User: The target is a DUF5071 domain-containing protein from Lysinibacillus telephonicus.

Target sequence: MKYILRKQFEEKHMIEAEKILNHLTLTSDNAEPHLLQLFQLLKDGKISLTNQIAEVMLRFPTEITPFLFDVFGNLEESVDLKAACLQLLVPNVPFFVKIALEDELQRIANNPTEEEKGINLDKKAHEVLNGFI

Starting antibody Fv, numbered sequentially along each chain: VH: DVQLQESGPSLVKPSQTLSLTCSVTGDSISSGLWSWIRKFPGNRLEYMGYVKNDRKPHYNPSLKSRISITRDTSKNQYYLDLNSVTTEDTATYYCANPPLEYWGQGTLVTVSA VL: DIVLTQSPATLSVTPGNSVSLSCRASQSINVNLHWYQQKSHESPRLLIKFAAQSVSGIPSRFSGSGSGTDFTLSINSVETEDFGMYFCQQMLTPPFTFGGGTKLEIK

Predicted complex (target, then binder):
């Protein structure tokens, strides 16, 4: 019962995300409200940040900048979301966004929480920081 | 509104150090990223480097450590020093801040004996 | 370093006609490309940011497109004040290199 209801809940959110991605692929008009819905689904853990989602998001660097600041400015944020952002978004955002995130990436690399260390987020942050040079 | 203004000599002899000042009004240089760019005769632009906060400056490798970019937050100024200049360093020098939306008016520096 | 190759080097156009200027990057820069105009005796002016985003105060006849390695600046119905130099620049990775420029001149 609970597994079936959870499966239907996950499918609903994936359908919602697909509609958002289709809109953003077809046009840049009125992109911000759709991006905000997508960001909320990601932050609530209702969908995962995939390569397909990241590819679309990277077309909107101005709009994803506050999202990244919110993710990395929140110590309580999901470490899985932080890891996906480090892998799929941060290397390809404008350099000024990278520089603005640098202090938090340095903290993760050098002084990780136990949860962050448990998924090697410190090593991933080191790799990203080495690419800033 | 942010305004940048270059100042310094317009003529420098070969082997000397070229020294320029960028005076900034309308924003504090204690935060942000502050750049030097030059334009050669023939319209080629070269990004020279930047300074950011108290962090180590970043320089274009093509300048082979001849370059130094420093700042004085109390004067709201940042500086370019280019050592051992040759006639090939003759250019118009600009200061700018990211995303390179604000540029100084530029100052022509001629390197000639 | 990321090399930006602009073409053509010179573009002659009659006012009223439309033109496209090309910038090609030596490796993918996603949308981290900016376009500048520089007229004689003036500082560069930012026209287009992030490949396709408009800049406040820039006429709507200027537009940009592209991502990855191939980028285009389009000028719809060129006006006499548009003649001058056009540069692309990447700001994904230092050094923030510029293209060699395209000169837009009256035919």
């Amino acid at each position: 019962m609970k597994y079936i209801l959870r499966k239907q809940f996950e499918e609903k959110h994936m359908i919602e995300a697909e509609k958002i991605l289709n809109h953003l692929t077809l046009t840049s008009d009125n992109a911000e409200p759709h991006l905000l819905q997508l960001f909320q689904l990601l932050k609530d853990g209702k969908i995962s940040l995939t390569n397909q989602i990241a590819e679309v998001m990277l077309r909107f660097p101005t709009e994803i900048t506050p999202f990244l600041f919110d993710v990395f400015g929140n110590l309580e944020e999901s470490v899985d979301l932080k890891a996906a952002c480090l892998q799929l978004l941060v290397p390809n955002v404008p350099f000024f966004v990278k520089i603005a995130l640098e202090d938090e990436l340095q903290r993760i690399a050098n002084n990780p929480t136990e949860e962050e260390k448990g998924i090697n987020l410190d090593k991933k942050a080191h790799e990203v920081l080495n690419g800033f040079i | 509104d942010v305004q940048l203004q270059e100042s310094g000599p317009s003529l420098v002899k070969p082997s000397q150090t070229l020294s320029l000042t960028c005076s900034v009004t309308g924003d504090s240089i204690s935060s942000g990223l502050w750049s030097w760019i030059r334009k050669f005769p023939g319209n080629r632009l070269e990004y020279m480097g930047y300074v950011k906060n108290d962090r180590k400056p970043h320089y274009n490798p093509s300048l082979k450590s001849r370059i130094s970019i420093t700042r004085d937050t109390s004067k709201n100024q940042y500086y370019l020093d280019l050592n051992s200049v040759t006639t090939e360093d003759t250019a118009t020098y600009y200061c700018a801040n990211p995303p390179l939306e604000y540029w100084g008016q530029g100052t022509l520096v001629t390197v000639s004996a | 370093d990321i090399v930006l190759t602009q073409s053509p080097a010179t573009l002659s156009v009659t006012p009223g006609n439309s033109v496209s200027l090309s910038c090609r990057a030596s490796q993918s820069i996603n949308v981290n490309l900016h376009w500048y105009q520089q007229k004689s005796h003036e500082s560069p002016r930012l026209l287009i940011k992030f490949a396709a985003q408009s800049v406040s105060g820039i006429p709507s006849r200027f537009s940009g497109s592209g991502s990855g390695t191939d980028f285009t600046l389009s000028i719809n119905s060129v006006e006499t004040e548009d003649f001058g130099m056009y540069f692309c620049q990447q700001m994904l990775t230092p050094p923030f290199t510029f293209g060699g420029g395209t000169k837009l001149e009256i035919k």

Every effect on binding described here comes from computed structures, not from experiments.

What does VL Ala52Ser do?

Model: VL Ala52, in CDR-L2, has no steady target contact. Serine is predicted to leave binding essentially unchanged. It makes no steady contact either, and the starting design remains the incumbent.

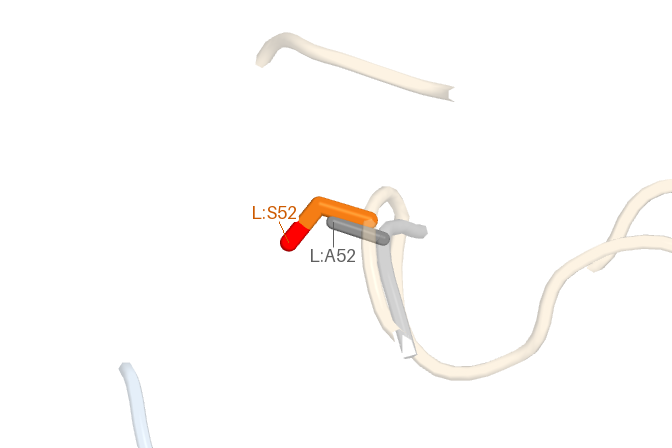
VL Ala52Ser, with no target residue near enough to draw; close-ups show old side chains gray, new ones orange and target residues blue. Each close-up shows one of several predicted models, with close polar atoms joined by dashes; a bond that most other predictions lack is treated as absent in the text.

User: What about VH Ser31Gly, VH Leu33Met and VL Met91Leu together?

Model: VH Ser31 makes no lasting contact, while VH Leu33 lies against target Phe95 and Phe96. VL Met91 touches target Phe96 and forms a backbone-to-backbone hydrogen bond with target Phe95.

This variant is predicted to bind better and becomes the incumbent. VH Met33 retains both phenylalanine contacts, and VH Gly31 adds none. VL Leu91 keeps the hydrogen bond but loses target Phe96 in this model, while VL Asn32 gains target Pro94. The hydrophobic fit may improve, though no single substitution can be credited.

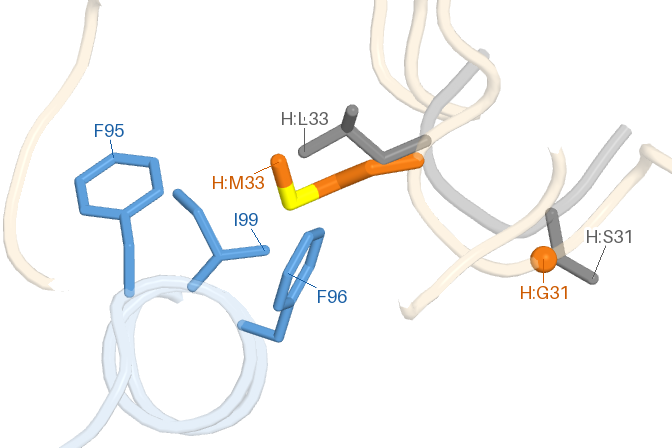
VH Leu33Met and Ser31Gly with target Phe95, Phe96 and Ile99.

User: And VH Lys56Asn with VL Phe50Val and Phe96Trp?

Model: VH Lys56 has no steady partner. VL Phe50 rests on target Pro61 and Pro94, and VL Phe96 on target Phe95.

The combination is predicted to diminish binding sharply, and yields no reliable pose. Valine may be too short to cover the prolines, or tryptophan too bulky, but neither effect is isolated.

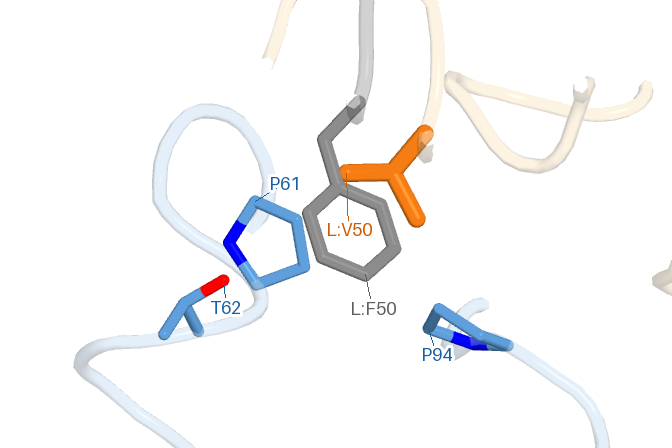
VL Phe50Val with target Pro61, Thr62 and Pro94.

User: How does VH Lys52Phe fare?

Model: VH Lys52, in CDR-H2, leans on target Ile99. Phenylalanine is predicted to boost binding, making this variant the incumbent. It touches the same isoleucine, and an aromatic ring probably suits that nonpolar surface better than a charged side chain. Elsewhere, VL Asn30 gains target Leu58, and VH Met33 loses target Phe95.

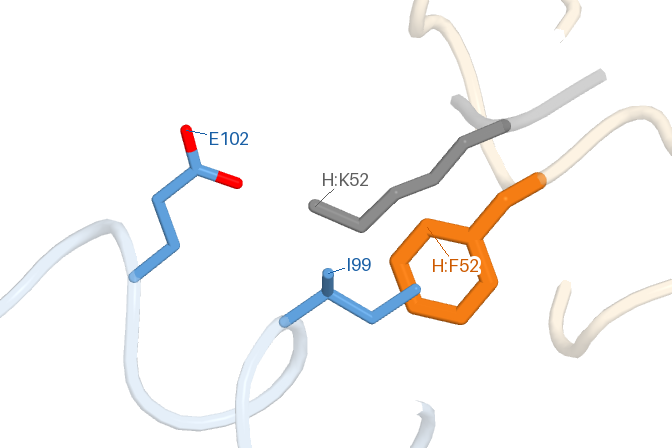
VH Lys52Phe with target Ile99 and Glu102.

User: What if VL Ala52Ser is combined with VL Pro94Val and Phe96Tyr?

Model: VL Ala52 still lacks a partner, while VL Pro94 and Phe96, in CDR-L3, both press against target Phe95.

The variant is predicted to bind better, so all three substitutions enter the incumbent. VL Val94 and Tyr96 both stay on target Phe95, which VH Met33 also regains, and the tyrosine hydrogen-bonds to the backbone of target Phe96. Since VL Ala52Ser alone looks neutral, the gain probably comes from CDR-L3, perhaps through that added bond.

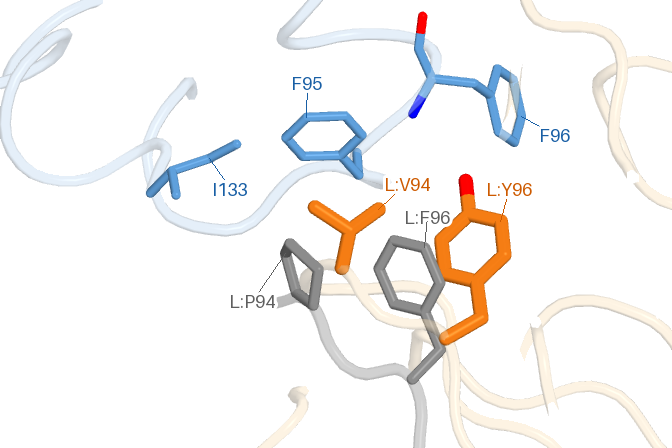
VL Pro94Val and Phe96Tyr with target Phe95, Phe96 and Ile133.

User: What happens with VH Pro98Ser?

Model: VH Pro98, in CDR-H3, only grazes target Phe96. Predicted binding is about the same, and the incumbent stays. Serine's contact is just as faint, suggesting that the proline contributes little directly.

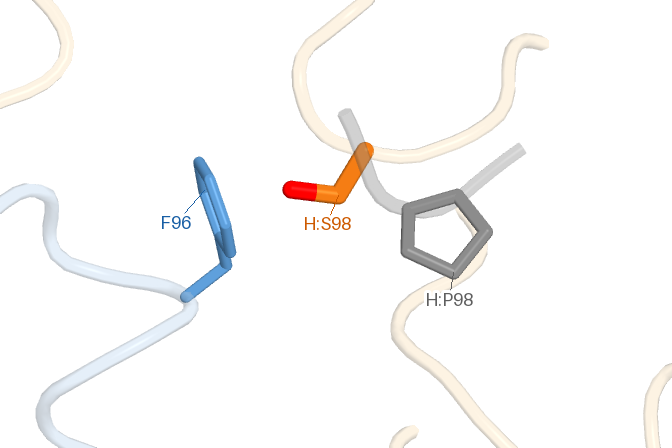
VH Pro98Ser with target Phe96.

User: And VH Pro98Gly with VL Asn32Thr and Leu91Arg?

Model: VH Pro98 brushes target Phe96. VL Asn32 hydrogen-bonds to the backbone of target Asn92 and touches target Pro94. In the incumbent, VL Leu91 nestles against target Pro94 and Phe96, besides its backbone bond to target Phe95.

This variant is predicted to bind far worse, and its placement is too uncertain to read contacts. Arginine may bury a charge among nonpolar rings, threonine may miss the hydrogen bond, and glycine may loosen the loop.

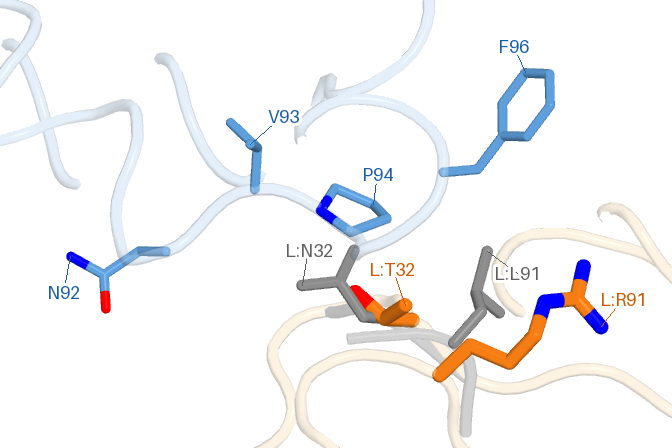
VL Asn32Thr and Leu91Arg with target Asn92, Val93, Pro94 and Phe96.

User: What does VL Leu92Tyr do?

Model: VL Leu92 sits against target Asn92, and its backbone hydrogen-bonds to target Lys98. Tyrosine is predicted to diminish binding. It keeps that bond and adds one to the backbone of target Pro91, but gives up the packing on target Asn92. The new bond apparently does not compensate for leucine's fit.

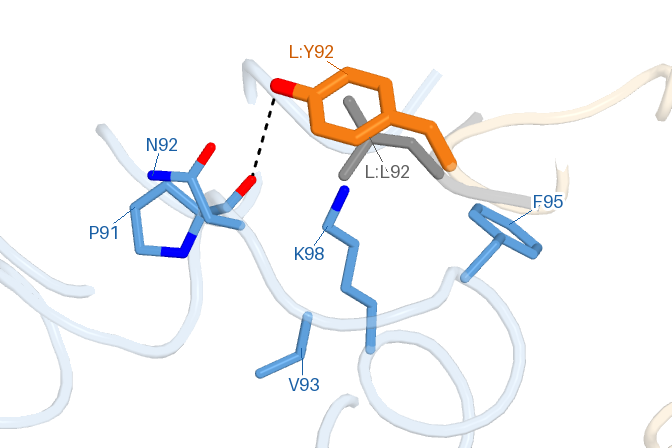
VL Leu92Tyr with target Pro91, Asn92, Val93, Phe95 and Lys98.

User: How about VH Phe52Leu, VH Pro98Leu and VL Phe50Met?

Model: VH Phe52 now covers target Ile99 and Ala100, and VH Pro98 skims target Phe96. VL Phe50 spans target Pro61, Pro94 and Phe96.

Together they are predicted to bind worse than the incumbent. VH Leu52 hardly reaches target Ile99, and VH Leu98 has no steady contact. VL Met50 holds both prolines but trades target Phe96 for Arg59. Losing two broad aromatic surfaces is a plausible cause.

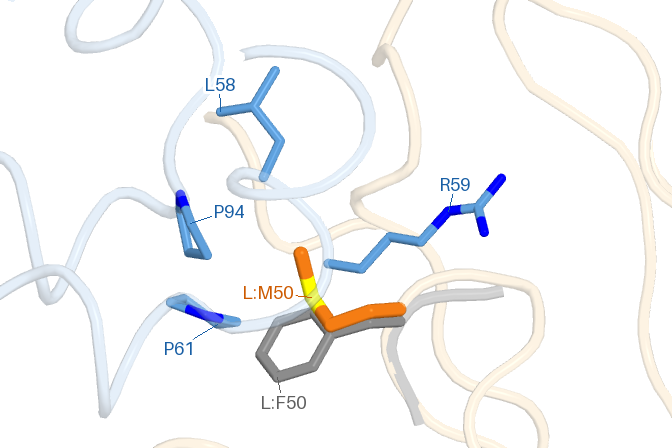
VL Phe50Met with target Leu58, Arg59, Pro61 and Pro94, the old binder superposed on the new pose.

User: And VH Pro98Met, VH Pro99Ser and VL Asn30Met?

Model: Target Phe96 meets VH Pro99 and, faintly, VH Pro98. VL Asn30 lightly touches target Leu58 and Asn92.

No clear change in binding is predicted, so the incumbent stands. VH Met98 reaches target Phe95 and Phe96, VH Ser99 keeps target Phe96, and VL Met30 settles on target Asn92. However, VH Met33 loses target Phe95 and VL Phe50 loses target Phe96, so gains and losses may cancel.

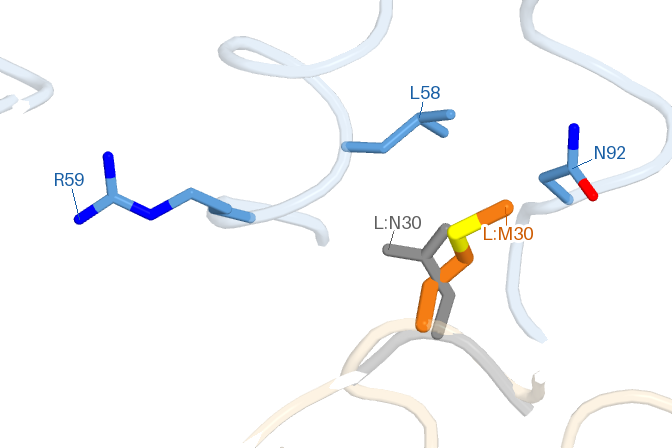
VL Asn30Met with target Leu58, Arg59 and Asn92.

User: What about VL Leu92Asn?

Model: The leucine supplies packing on target Asn92 and a backbone bond to target Lys98. With asparagine, the antibody is predicted to bind much worse. The bond survives but the packing disappears, suggesting that this spot needs a well-fitted nonpolar side chain.

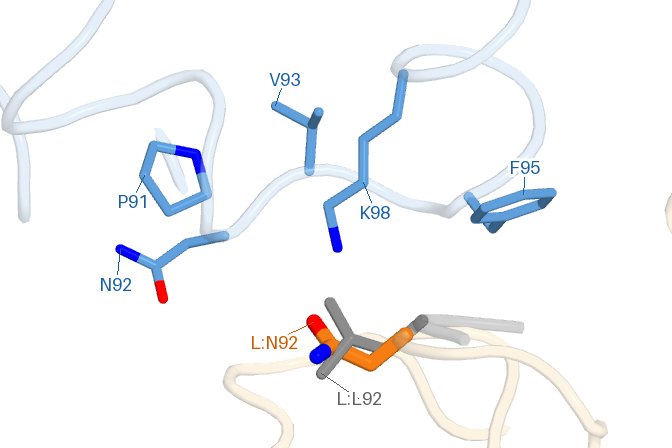
VL Leu92Asn with target Pro91, Asn92, Val93, Phe95 and Lys98.

User: And VL Leu92Ile, Thr93Lys and Tyr96Phe?

Model: VL Leu92 contacts target Asn92 and Lys98, and VL Thr93 scarcely touches target Phe95. VL Tyr96 lies on target Phe95 and bonds to the backbone of target Phe96.

This set is predicted to diminish binding. VL Ile92 preserves leucine's contacts, and VL Lys93 hydrogen-bonds to the backbone of target Ile133. VL Phe96 keeps its packing but, without a hydroxyl, loses the hydrogen bond. That loss may explain the result, although the other substitutions could contribute.

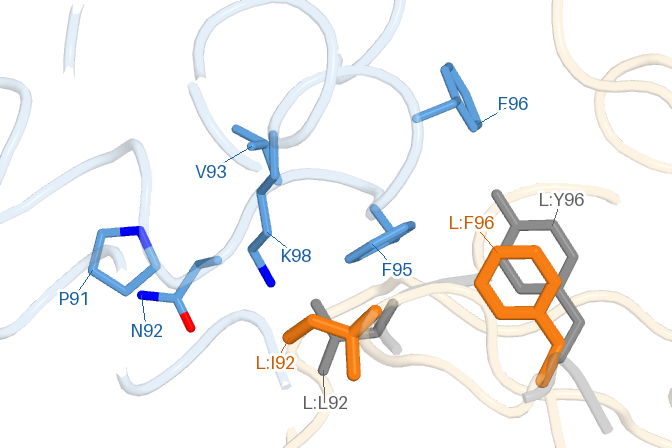
VL Leu92Ile and Tyr96Phe with target Pro91, Asn92, Val93, Phe95, Phe96 and Lys98.

User: What do VL Asn30Asp, Leu92Ala and Val94Leu do?

Model: VL Asn30 grazes target Leu58 and Asn92, VL Leu92 engages target Asn92 and Lys98, and VL Val94 abuts target Phe95.

The variant is predicted to bind far worse, with no dependable pose. Removing most of VL Leu92's side chain is a likely factor, given the single substitutions there, but the added charge or the larger residue at VL 94 may also matter.

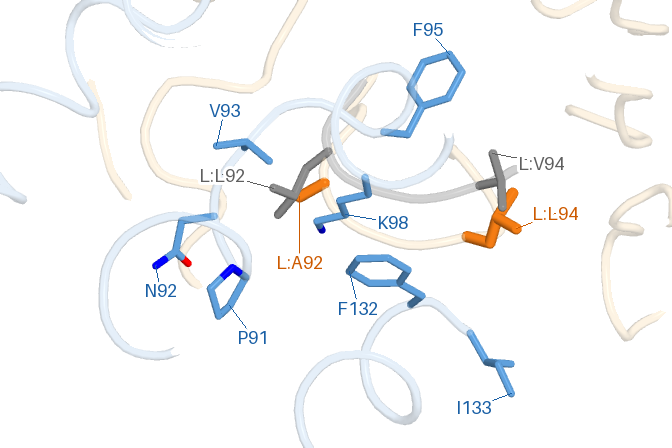
VL Leu92Ala and Val94Leu with target Pro91, Asn92, Val93, Phe95, Lys98, Phe132 and Ile133.

User: And VH Pro98Ile, VH Pro99Glu and VL Phe50Leu?

Model: All three original residues touch target Phe96, VH Pro98 only faintly. VL Phe50 also covers target Pro61 and Pro94.

These substitutions are predicted to diminish binding. VH Ile98 reaches target Phe95, Phe96 and Ile99, but VH Met33 shifts off both phenylalanines onto target Ile99 and Ala100. VL Leu50 retains only the prolines, and VH Glu99 puts a charge against target Phe96. Poorer nonpolar cover of that ring may be responsible.

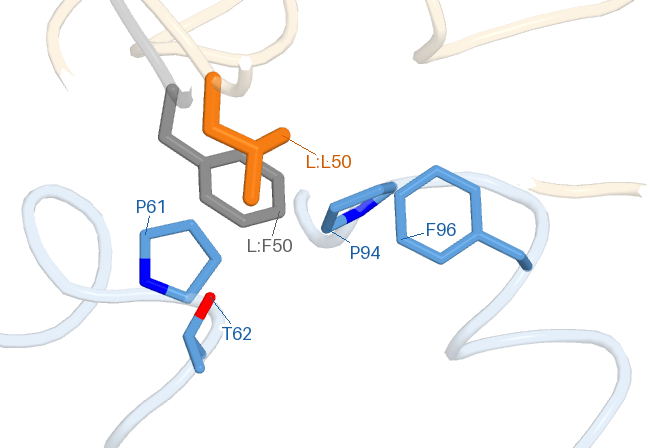
VL Phe50Leu with target Pro61, Thr62, Pro94 and Phe96.

User: Which design is best overall?

Model: The incumbent carrying VH Ser31Gly, Leu33Met and Lys52Phe with VL Ala52Ser, Met91Leu, Pro94Val and Phe96Tyr. It has a confidently modelled interface and is predicted to bind far better than the start.

Its sequence: VH: DVQLQESGPSLVKPSQTLSLTCSVTGDSISGGMWSWIRKFPGNRLEYMGYVFNDRKPHYNPSLKSRISITRDTSKNQYYLDLNSVTTEDTATYYCANPPLEYWGQGTLVTVSA VL: DIVLTQSPATLSVTPGNSVSLSCRASQSINVNLHWYQQKSHESPRLLIKFASQSVSGIPSRFSGSGSGTDFTLSINSVETEDFGMYFCQQLLTVPYTFGGGTKLEIK

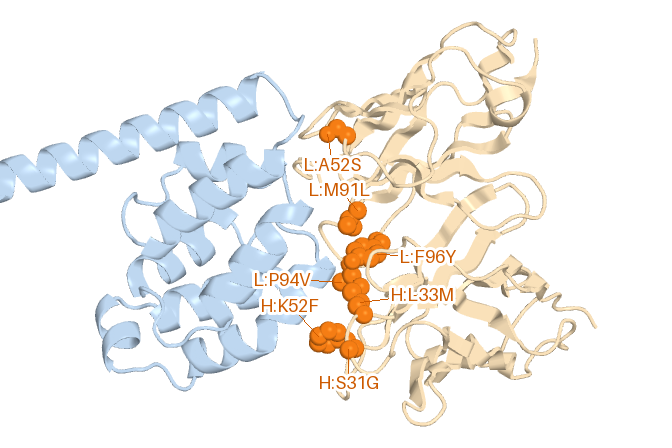
The whole final complex, with the target pale blue, the binder pale orange and side chains that differ from the start as orange spheres.

User: What does this target want from a binder?

Model: The predictions favor nonpolar cover for target Pro94, Phe95 and Phe96, supplied by VH Met33, Tyr50 and Pro99 and VL Phe50, Leu91, Val94 and Tyr96. They also favor an aromatic VH 52 over target Ile99 and leucine at VL 92 against target Asn92.

Polar contacts complete the modelled interface. VL Asn32, Leu91 and Tyr96 hydrogen-bond to the target backbone, VL Leu92's backbone bonds to target Lys98, and VH Arg55 forms salt bridges with target Glu102 and Asp103. VL 52 and VH 98 appear to tolerate serine.

The predictions argue most directly against asparagine or tyrosine at VL 92. Less certainly, because the substitutions come in groups, they discourage shrinking the aromatics at VL 50 and VH 52, removing the hydroxyl of VL Tyr96, or placing a charge against target Phe96.